# Editing a nanobody against the iron donor protein CyaY

The target is the iron donor protein CyaY from Porticoccus: MTEIGFTQLADELMLSVEDAIEGSGLDIDYESTGGVLTLTIEAENSKVIVSRQRAMSQVWLAARSGGFYLDHHDQNWRCTTTGETFEALLNRVCREQGAGEQEVFERSNG

The starting nanobody, numbered sequentially along its chain, is: DVQLQASGGGSVQAGGSLRLSCVASQNISIFRQLGWYRQVPGSQRERVALINKYGTFYAGSVEGRFTISRDNAKNSIYLQMNNLKPEDSAVYYCRARSSSGYWGQGTQVTVSS

Predicted complex (target, then binder):
Amino acid sequence: MTEIGFTQLADELMLSVEDAIEGSGLDIDYESTGGVLTLTIEAENSKVIVSRQRAMSQVWLAARSGGFYLDHHDQNWRCTTTGETFEALLNRVCREQGAGEQEVFERSNG
Amino acid sequence: DVQLQASGGGSVQAGGSLRLSCVASQNISIFRQLGWYRQVPGSQRERVALINKYGTFYAGSVEGRFTISRDNAKNSIYLQMNNLKPEDSAVYYCRARSSSGYWGQGTQVTVSS
């Protein structure tokens, strides 16, 4: 994967997060600058940070439970340590940090 | 660079109605989200209502009583508040955002029993 191809895929992922939050109606604020997407889950004023790591062609996700790196293959982003898709991981950390039972990505397998 | 001017607050008896208005200095059609928030001293700011391309969303405590709307021609965002309760007393703020967000100054709503 080229660096241009990686950056495009990572940026598309980050835009998909913003769109998913919008469609869910969850009270999660987002701010995107310089390849870093910061989510604030207002119920607990907690943060989740998503950034592209161009040198390693990875997406990084920082949550209360830890830092997670994701690789892209087979049209999915997957956590290198847990095997979760990005969508499943984001749903899980947001739930853990006060987002409640509703998921950011509806039907996270799909 | 974007200024939001909120107005329409005041004092009202429980069961009454108020309509808040928020006028933007720019065309509001450029924003992905328009919303109303409220804050009681000593508490975190709470989102009350949101309008985006998917529709409208409300806090459970106000659903069925409050209605957010927009008028792009007037660069205005509104919050119609019906059947007001003392727990609705707060400073209300409007917000407009795309990648970054802009806040209006607050307008006080006081609901007496």

All structures and binding outcomes here are computed predictions, not measurements.

## Trial 1: Ser100 to Glu

Changing the binder's Ser100, in CDR3, to Glu sends computed binding down, and the starting design remains the incumbent. The serine has no lasting contact with the target, and the glutamate variant cannot be placed reliably. Extra negative charge could be unwelcome near an acidic surface, but no specific contact accounts for the loss.

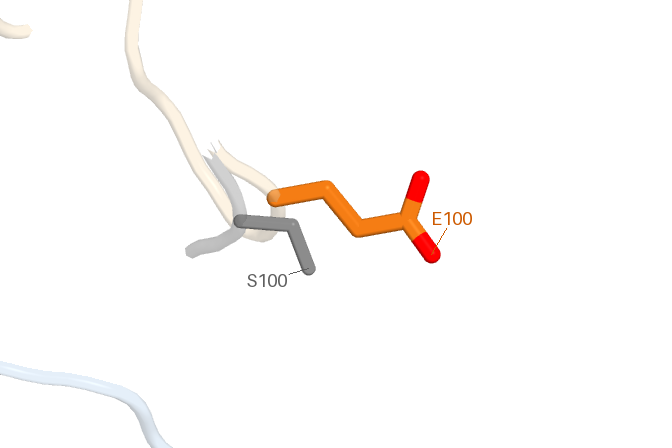
Ser100 to Glu, overlaid on the earlier pose, with the old side chain gray, the new one orange and no target residue (blue in these close-ups) near enough to draw. Dashes in these pictures mark polar contacts in a single prediction; the text counts only contacts that most of the models share.

## Trial 2: Gln33 to Glu and Tyr54 to Lys

With Gln33 to Glu in CDR1 and Tyr54 to Lys in CDR2, computed binding goes down sharply. In the incumbent, both residues rest against the target's Glu22, and the tyrosine also covers Gly23. The variant has no dependable pose. An acid at position 33 would probably repel Glu22, while lysine lacks the tyrosine's flat face, so either edit could be responsible.

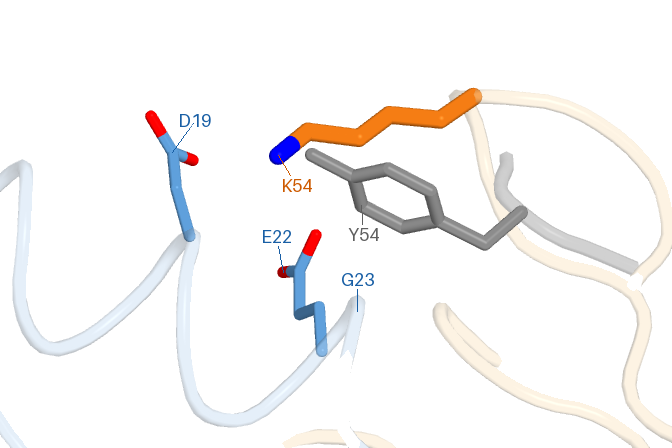
Tyr54 to Lys, with the target's Asp19, Glu22 and Gly23.

## Trial 3: Gly101 to Ser

Gly101 in CDR3 becomes Ser, and computed binding goes up, making this variant the incumbent. Neither residue holds a steady contact with the target, and the binder's framework Arg47 actually loses its hydrogen bond to the backbone of target Leu26. The contacts therefore don't explain the gain. Serine allows fewer backbone conformations than glycine, so it may steady the loop.

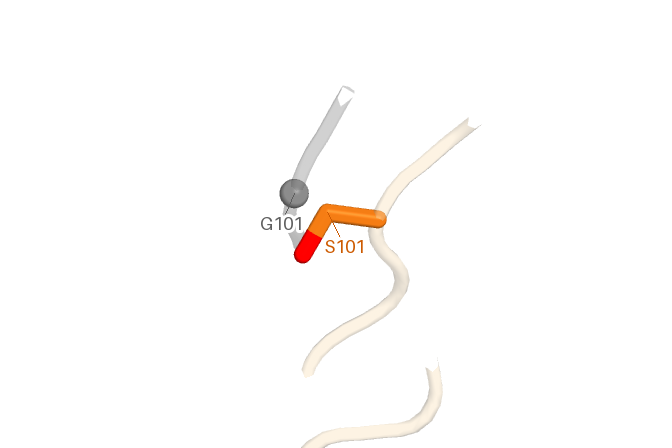
Gly101 to Ser, with no target residue close enough to show.

## Trial 4: Arg32 to His and Asn52 to Leu

Computed binding goes down steeply when Arg32 in CDR1 becomes His and Asn52 in CDR2 becomes Leu. The incumbent's arginine forms a salt bridge with target Glu18 and a hydrogen bond to Tyr30. Its asparagine hydrogen bonds to Glu22, including that residue's backbone.

No trustworthy pose emerges for the variant. Histidine is shorter than arginine and mostly uncharged, and leucine's side chain cannot hydrogen bond, so both edits plausibly remove something useful.

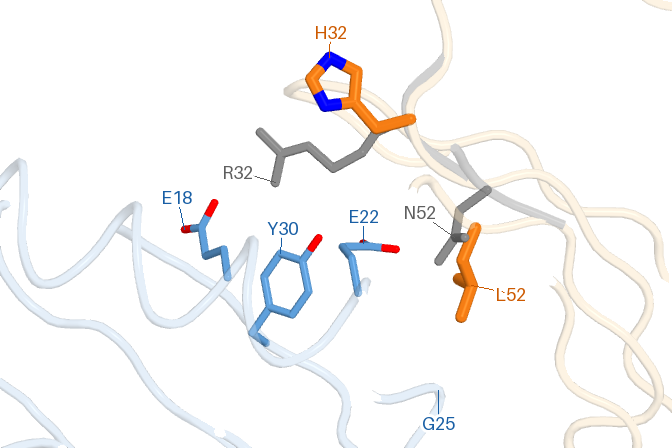
Arg32 to His and Asn52 to Leu, laid over the earlier pose beside the target's Glu18, Glu22, Gly25 and Tyr30.

## Trial 5: Arg32 to Thr and Tyr54 to Asn

Pairing Arg32 to Thr with Tyr54 to Asn takes computed binding far down. Besides the arginine's links to target Glu18 and Tyr30, this gives up a tyrosine that hydrogen bonds to Asp19 and lies across Asp19, Glu22 and Gly23 on the target's helix. The variant's position on the target is uncertain. Both replacements are small and neutral, and likely lack the reach of the originals, though their effects cannot be separated.

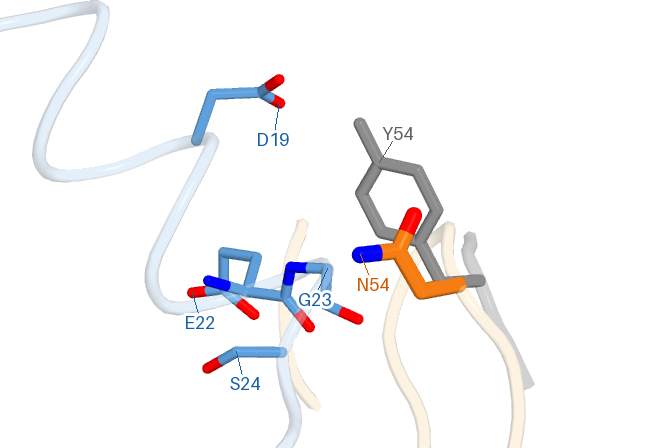
Tyr54 to Asn, superimposed on the earlier pose with the target's Asp19, Glu22, Gly23 and Ser24.

## Trial 6: Lys53 to Arg and Arg97 to Lys

Lys53 in CDR2 becomes Arg, Arg97 in CDR3 becomes Lys, and computed binding goes up. Both edits pass into the new incumbent.

Lys53 pairs with target Asp19, whereas arginine's broader charged group bridges to both Asp19 and Glu22. At position 97, lysine gives up the salt bridge to Asp29 but still leans on Tyr30 and hydrogen bonds to its backbone. Elsewhere, the binder's Arg32 gains a salt bridge to Glu22, while Gln33 and Asn52 each lose a hydrogen bond to it. Better charge pairing along the helix may outweigh the losses, but neither edit can take the credit alone.

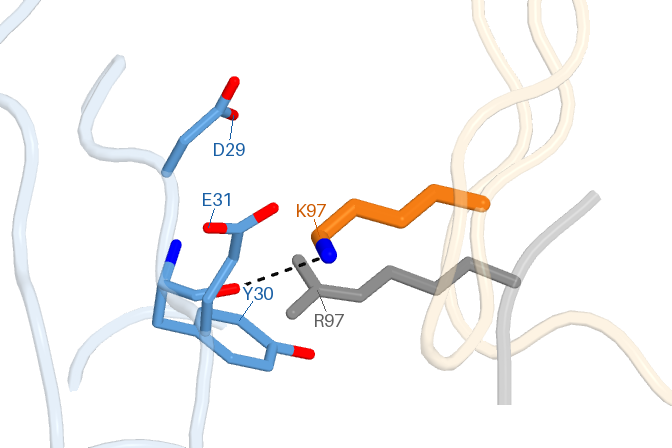
Arg97 to Lys, with the target's Asp29, Tyr30 and Glu31.

## Trial 7: Arg32 to Lys and Tyr54 to His

The edits Arg32 to Lys and Tyr54 to His bring computed binding down, so the incumbent stays. Its Arg32 forms salt bridges with target Glu18, Asp19 and Glu22, and also touches and hydrogen bonds to Tyr30. Lysine keeps only the bridge to Glu18. Histidine preserves the tyrosine's contact with Glu22 and Gly23 and makes a hydrogen bond to Asp19.

The lost contacts point toward position 32, where arginine's forked tip can serve several partners at once. That remains an inference, since the edits come together.

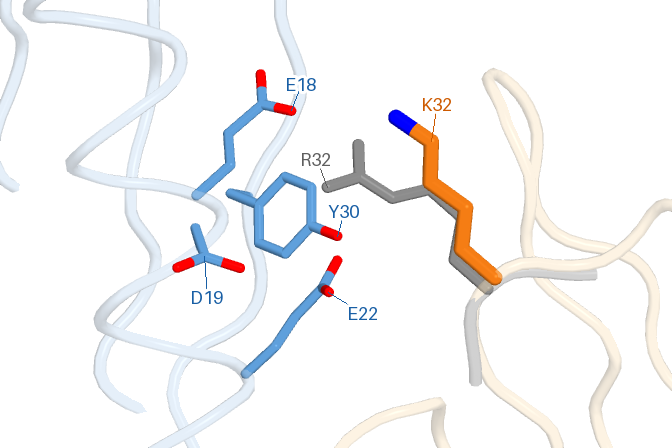
Arg32 to Lys, with the target's Glu18, Asp19, Glu22 and Tyr30.

## Trial 8: Ser29 to Thr

Replacing the binder's Ser29, in CDR1, with Thr leaves computed binding essentially level, and the edit is not kept. Neither side chain engages the target consistently, so the added methyl group appears to have little to gain or disturb.

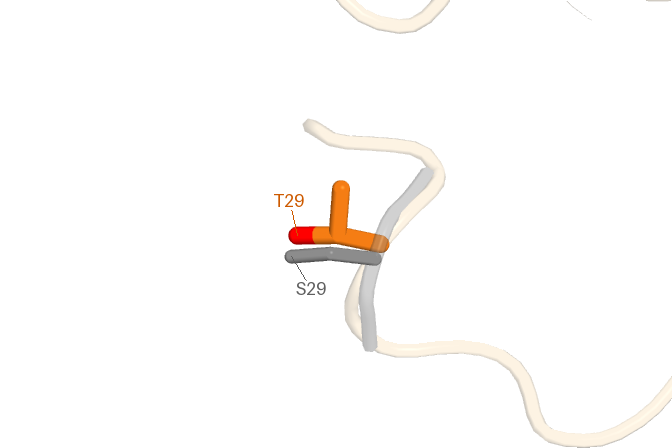
Ser29 to Thr, with no target residue in drawing range.

## Trial 9: Asn52 to Trp

Asn52 to Trp, on its own, drives computed binding a long way down. The incumbent's asparagine hydrogen bonds to the backbone of target Glu22, and with tryptophan no convincing binding pose is found. Reaching a backbone atom calls for a close approach, and a bulky indole probably cannot fit where the small amide does.

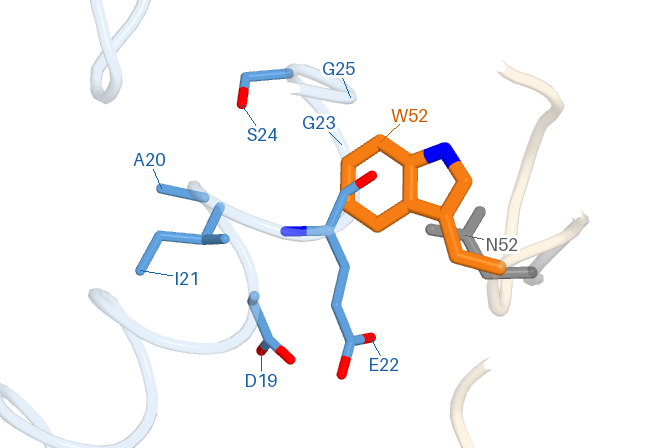
Asn52 to Trp, placed on the earlier pose beside target residues Asp19 through Gly25.

## Trial 10: Arg53 to Lys and Ser98 to Gly

When Arg53 returns to Lys and Ser98 in CDR3 becomes Gly, computed binding goes up, and this variant takes over as the incumbent. Lys53 keeps the salt bridge to target Asp19 and lets go of Glu22. Position 98 has no regular target contact before or after.

Nearby, the binder's Arg32 stops resting on Tyr30 and settles against Glu18 and Glu22, while Gln33 regains its hydrogen bond to Glu22. Lysine may leave these neighbors more room, or glycine may let CDR3 relax. Either way, a bridge from position 53 to Glu22 looks dispensable.

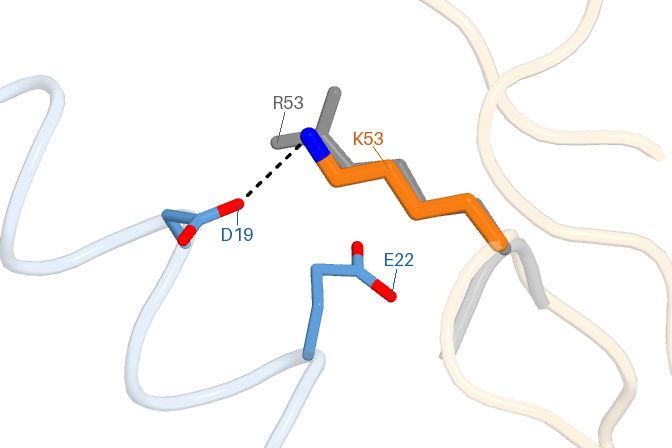
Arg53 to Lys, with the target's Asp19 and Glu22.

## Trial 11: Phe57 to Met

Computed binding goes down with Phe57 to Met in CDR2, and the incumbent holds. Both side chains lie against Gly25 in the target's loop, but in the variant the binder's Arg32 no longer nestles against Glu22. Glycine leaves its backbone exposed, and a rigid, flat ring probably covers that surface better than a flexible chain does.

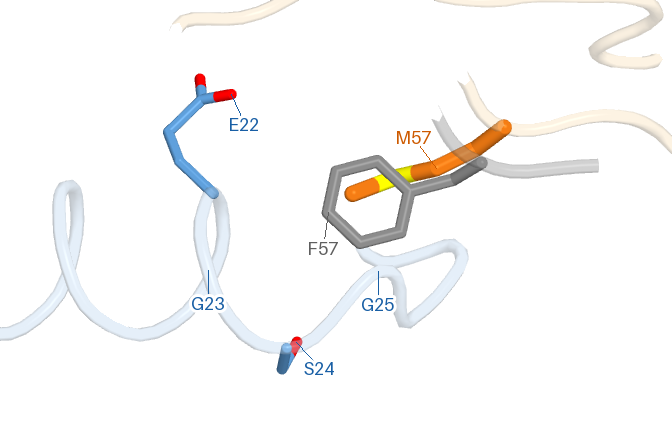
Phe57 to Met, with the target's Glu22, Gly23, Ser24 and Gly25.

## Trial 12: Ser100 to Glu

Ser100 to Glu, now made on the current incumbent, leaves computed binding about where it was and is not adopted. Neither residue has a stable contact with the target. The same edit was unfavorable in trial 1, so its cost seems to depend on the surrounding sequence, which argues against a general penalty for negative charge here.

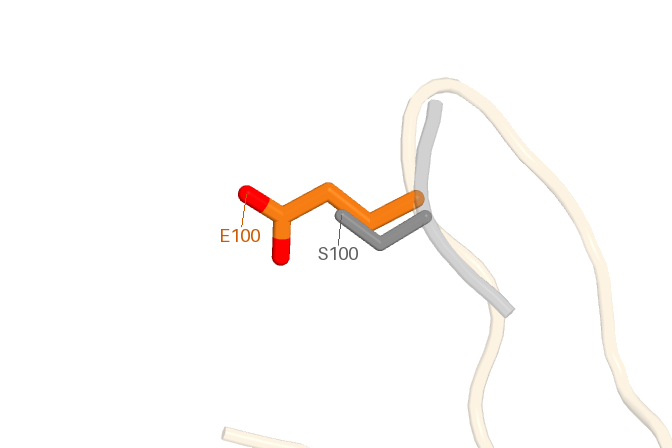
Ser100 to Glu, with no target residue near enough to appear.

## Trial 13: Asn52 to Tyr and Phe57 to Asn

Together, Asn52 to Tyr and Phe57 to Asn push computed binding down heavily. The incumbent's Asn52 sits snugly against target Glu22 and hydrogen bonds to it, while Phe57 covers Gly25. The variant finds no reliable placement. It puts a ring where a small amide fits and an amide where a ring fits, and either mismatch could contribute.

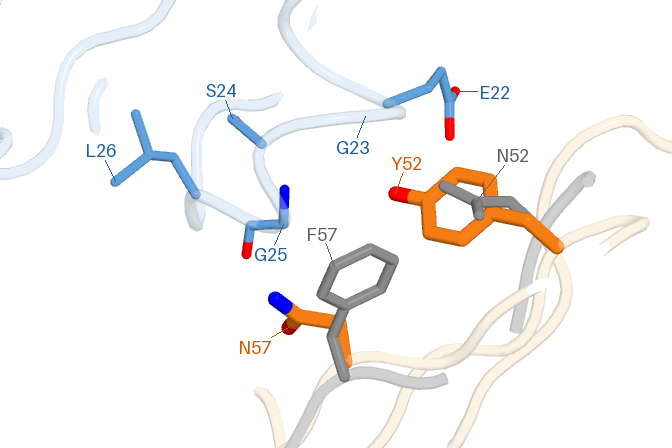
Phe57 to Asn and Asn52 to Tyr, overlaid on the earlier pose with target residues Glu22 through Leu26.

## Trial 14: Tyr54 to Ala

Trimming Tyr54 to Ala makes computed binding go down drastically. The tyrosine hydrogen bonds to target Asp19 and spreads over Asp19, Glu22 and Gly23, and without it the modelled complex becomes uncertain. This single edit shows that the side chain matters in its own right. A polar ring seems to suit this stretch of helix, which fits histidine retaining contacts there in trial 7.

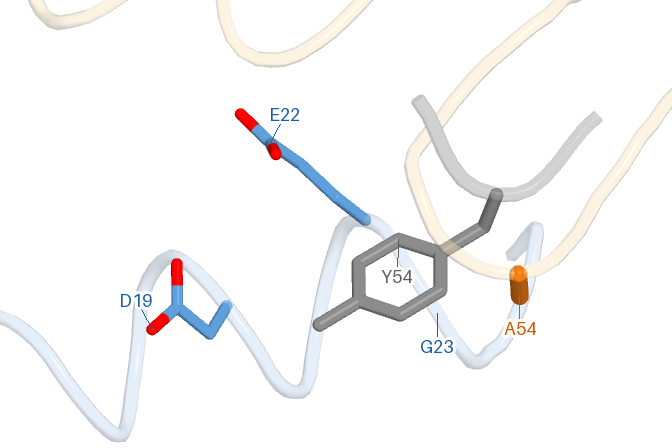
Tyr54 to Ala, with the target's Asp19, Glu22 and Gly23.

## Trial 15: Asn52 to Glu and Phe57 to Ile

A large drop in computed binding follows Asn52 to Glu combined with Phe57 to Ile. The originals hold target Glu22 and Gly25 respectively, and the variant yields no credible pose. Glutamate would bring negative charge up to Glu22 and cannot normally donate a hydrogen bond. Branched isoleucine offers no flat face for Gly25. The share due to each is unknown.

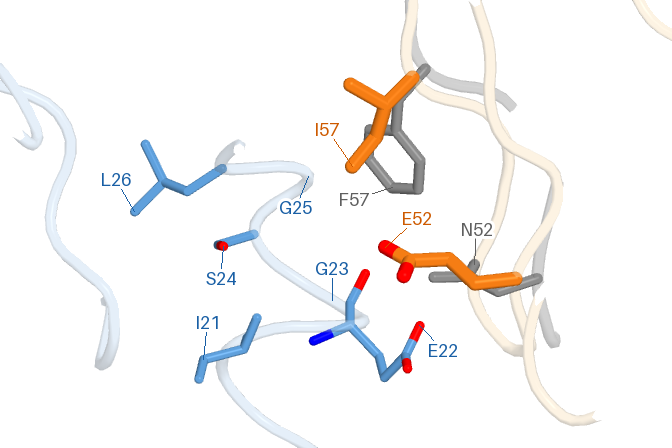
Phe57 to Ile and Asn52 to Glu, set on the earlier pose with target residues Ile21 through Leu26.

## Trial 16: Arg95 to Asn

Arg95 in CDR3 becomes Asn, and computed binding goes down by a wide margin. The arginine forms a salt bridge with Asp29 on the target's strand, while the variant cannot be positioned with confidence. Asparagine has neither the charge nor the length to substitute. Since the binder's Lys97 does not pair with Asp29, Arg95 is probably the key anchor on that acid.

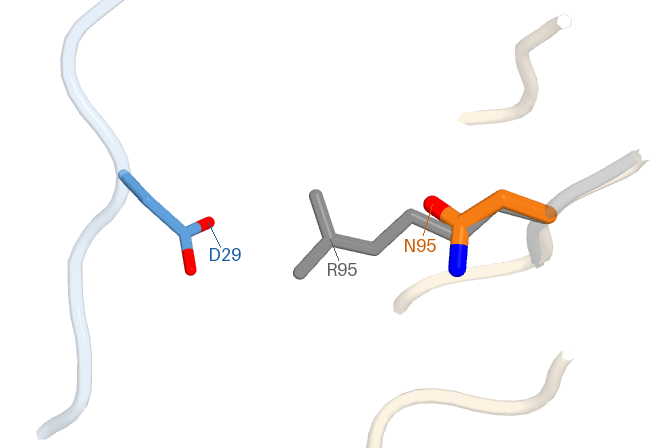
Arg95 to Asn, laid over the earlier pose next to the target's Asp29.

## Trial 17: Asn52 to Lys and Arg95 to Ser

With Asn52 to Lys and Arg95 to Ser, computed binding goes down markedly. Lys52 still touches target Glu22 but makes none of the asparagine's hydrogen bonds, and Ser95 loses hold of Asp29.

The nanobody shifts, bringing its Tyr37 and Arg47 against Asp29, with Tyr37 forming a hydrogen bond. Meanwhile its Gln33 leaves Glu22, and Arg47 loses its hydrogen bond to the Gly25 backbone. The new contacts evidently fail to compensate, and even a positive charge at position 52 produces no salt bridge to Glu22.

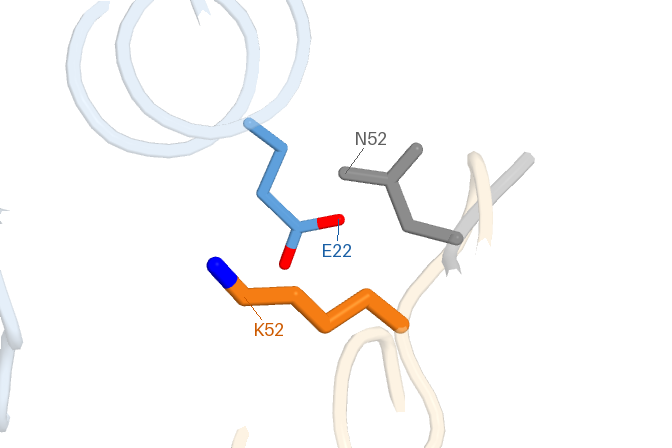
Asn52 to Lys, with the target's Glu22.

## Trial 18: Ser101 to Gly

Reverting Ser101 to Gly moves computed binding down, so the serine stays. It has no persistent target contact, whereas the glycine just grazes target Glu31, and the binder's Arg32 loses its close fit against Glu18. The result agrees with trial 3 and suggests that serine helps indirectly, perhaps through the shape of CDR3.

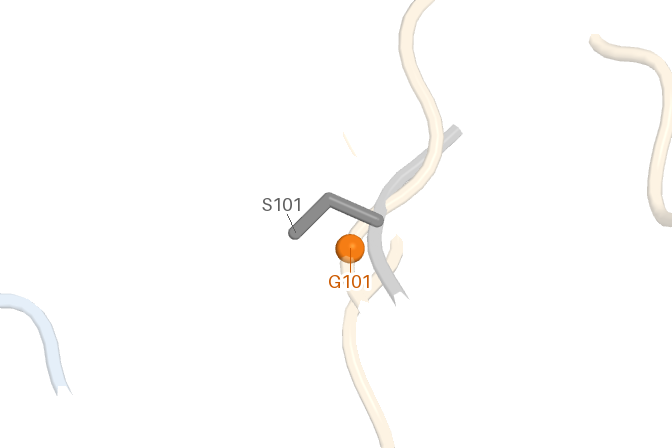
Ser101 to Gly, with no target residue close enough to draw.

## The final design and what the target wants

The best design overall is the incumbent from trial 10: DVQLQASGGGSVQAGGSLRLSCVASQNISIFRQLGWYRQVPGSQRERVALINKYGTFYAGSVEGRFTISRDNAKNSIYLQMNNLKPEDSAVYYCRAKGSSSYWGQGTQVTVSS

It differs from the start by Arg97 to Lys, Ser98 to Gly and Gly101 to Ser, all in CDR3. Its computed binding is far higher, and its interface is predicted with confidence.

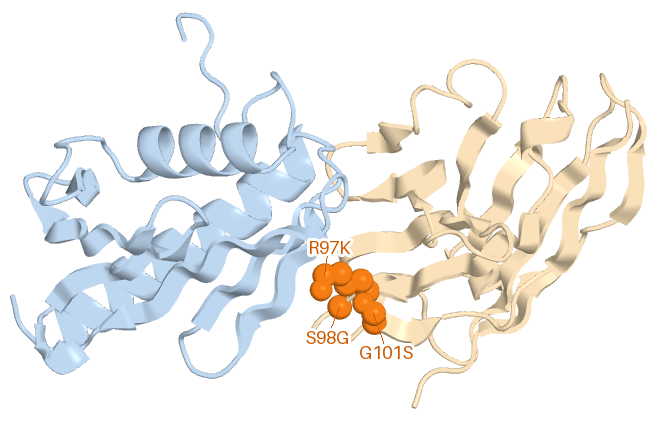
The final complex, with the target pale blue, the binder pale orange and side chains that differ from the start as orange spheres.

The predictions favor long, positive side chains facing the target's acids: binder Arg32 at Glu18 and Asp19, Lys53 at Asp19, and Arg95 at Asp29. The evidence is most direct for Arg95, since position 32 only ever changes alongside another edit. Lysine serves at position 97, against target Tyr30.

Around target Glu22, the favored partners include the neutral amides Gln33 and Asn52, and every variant with something larger at position 52 fares much worse. Flat rings suit the target's glycines, with Tyr54 over Gly23 and Phe57 over Gly25. Framework Arg47, never edited, hydrogen bonds to the backbone of target Gly25 and Leu26 and rests on Asp27. Away from direct contact, serine is preferred to glycine at binder position 101.

The predictions argue against shortening or neutralizing the arginines at 32 and 95, crowding position 52, removing the rings at 54 and 57, and, more tentatively, placing an acid next to the target's Glu22.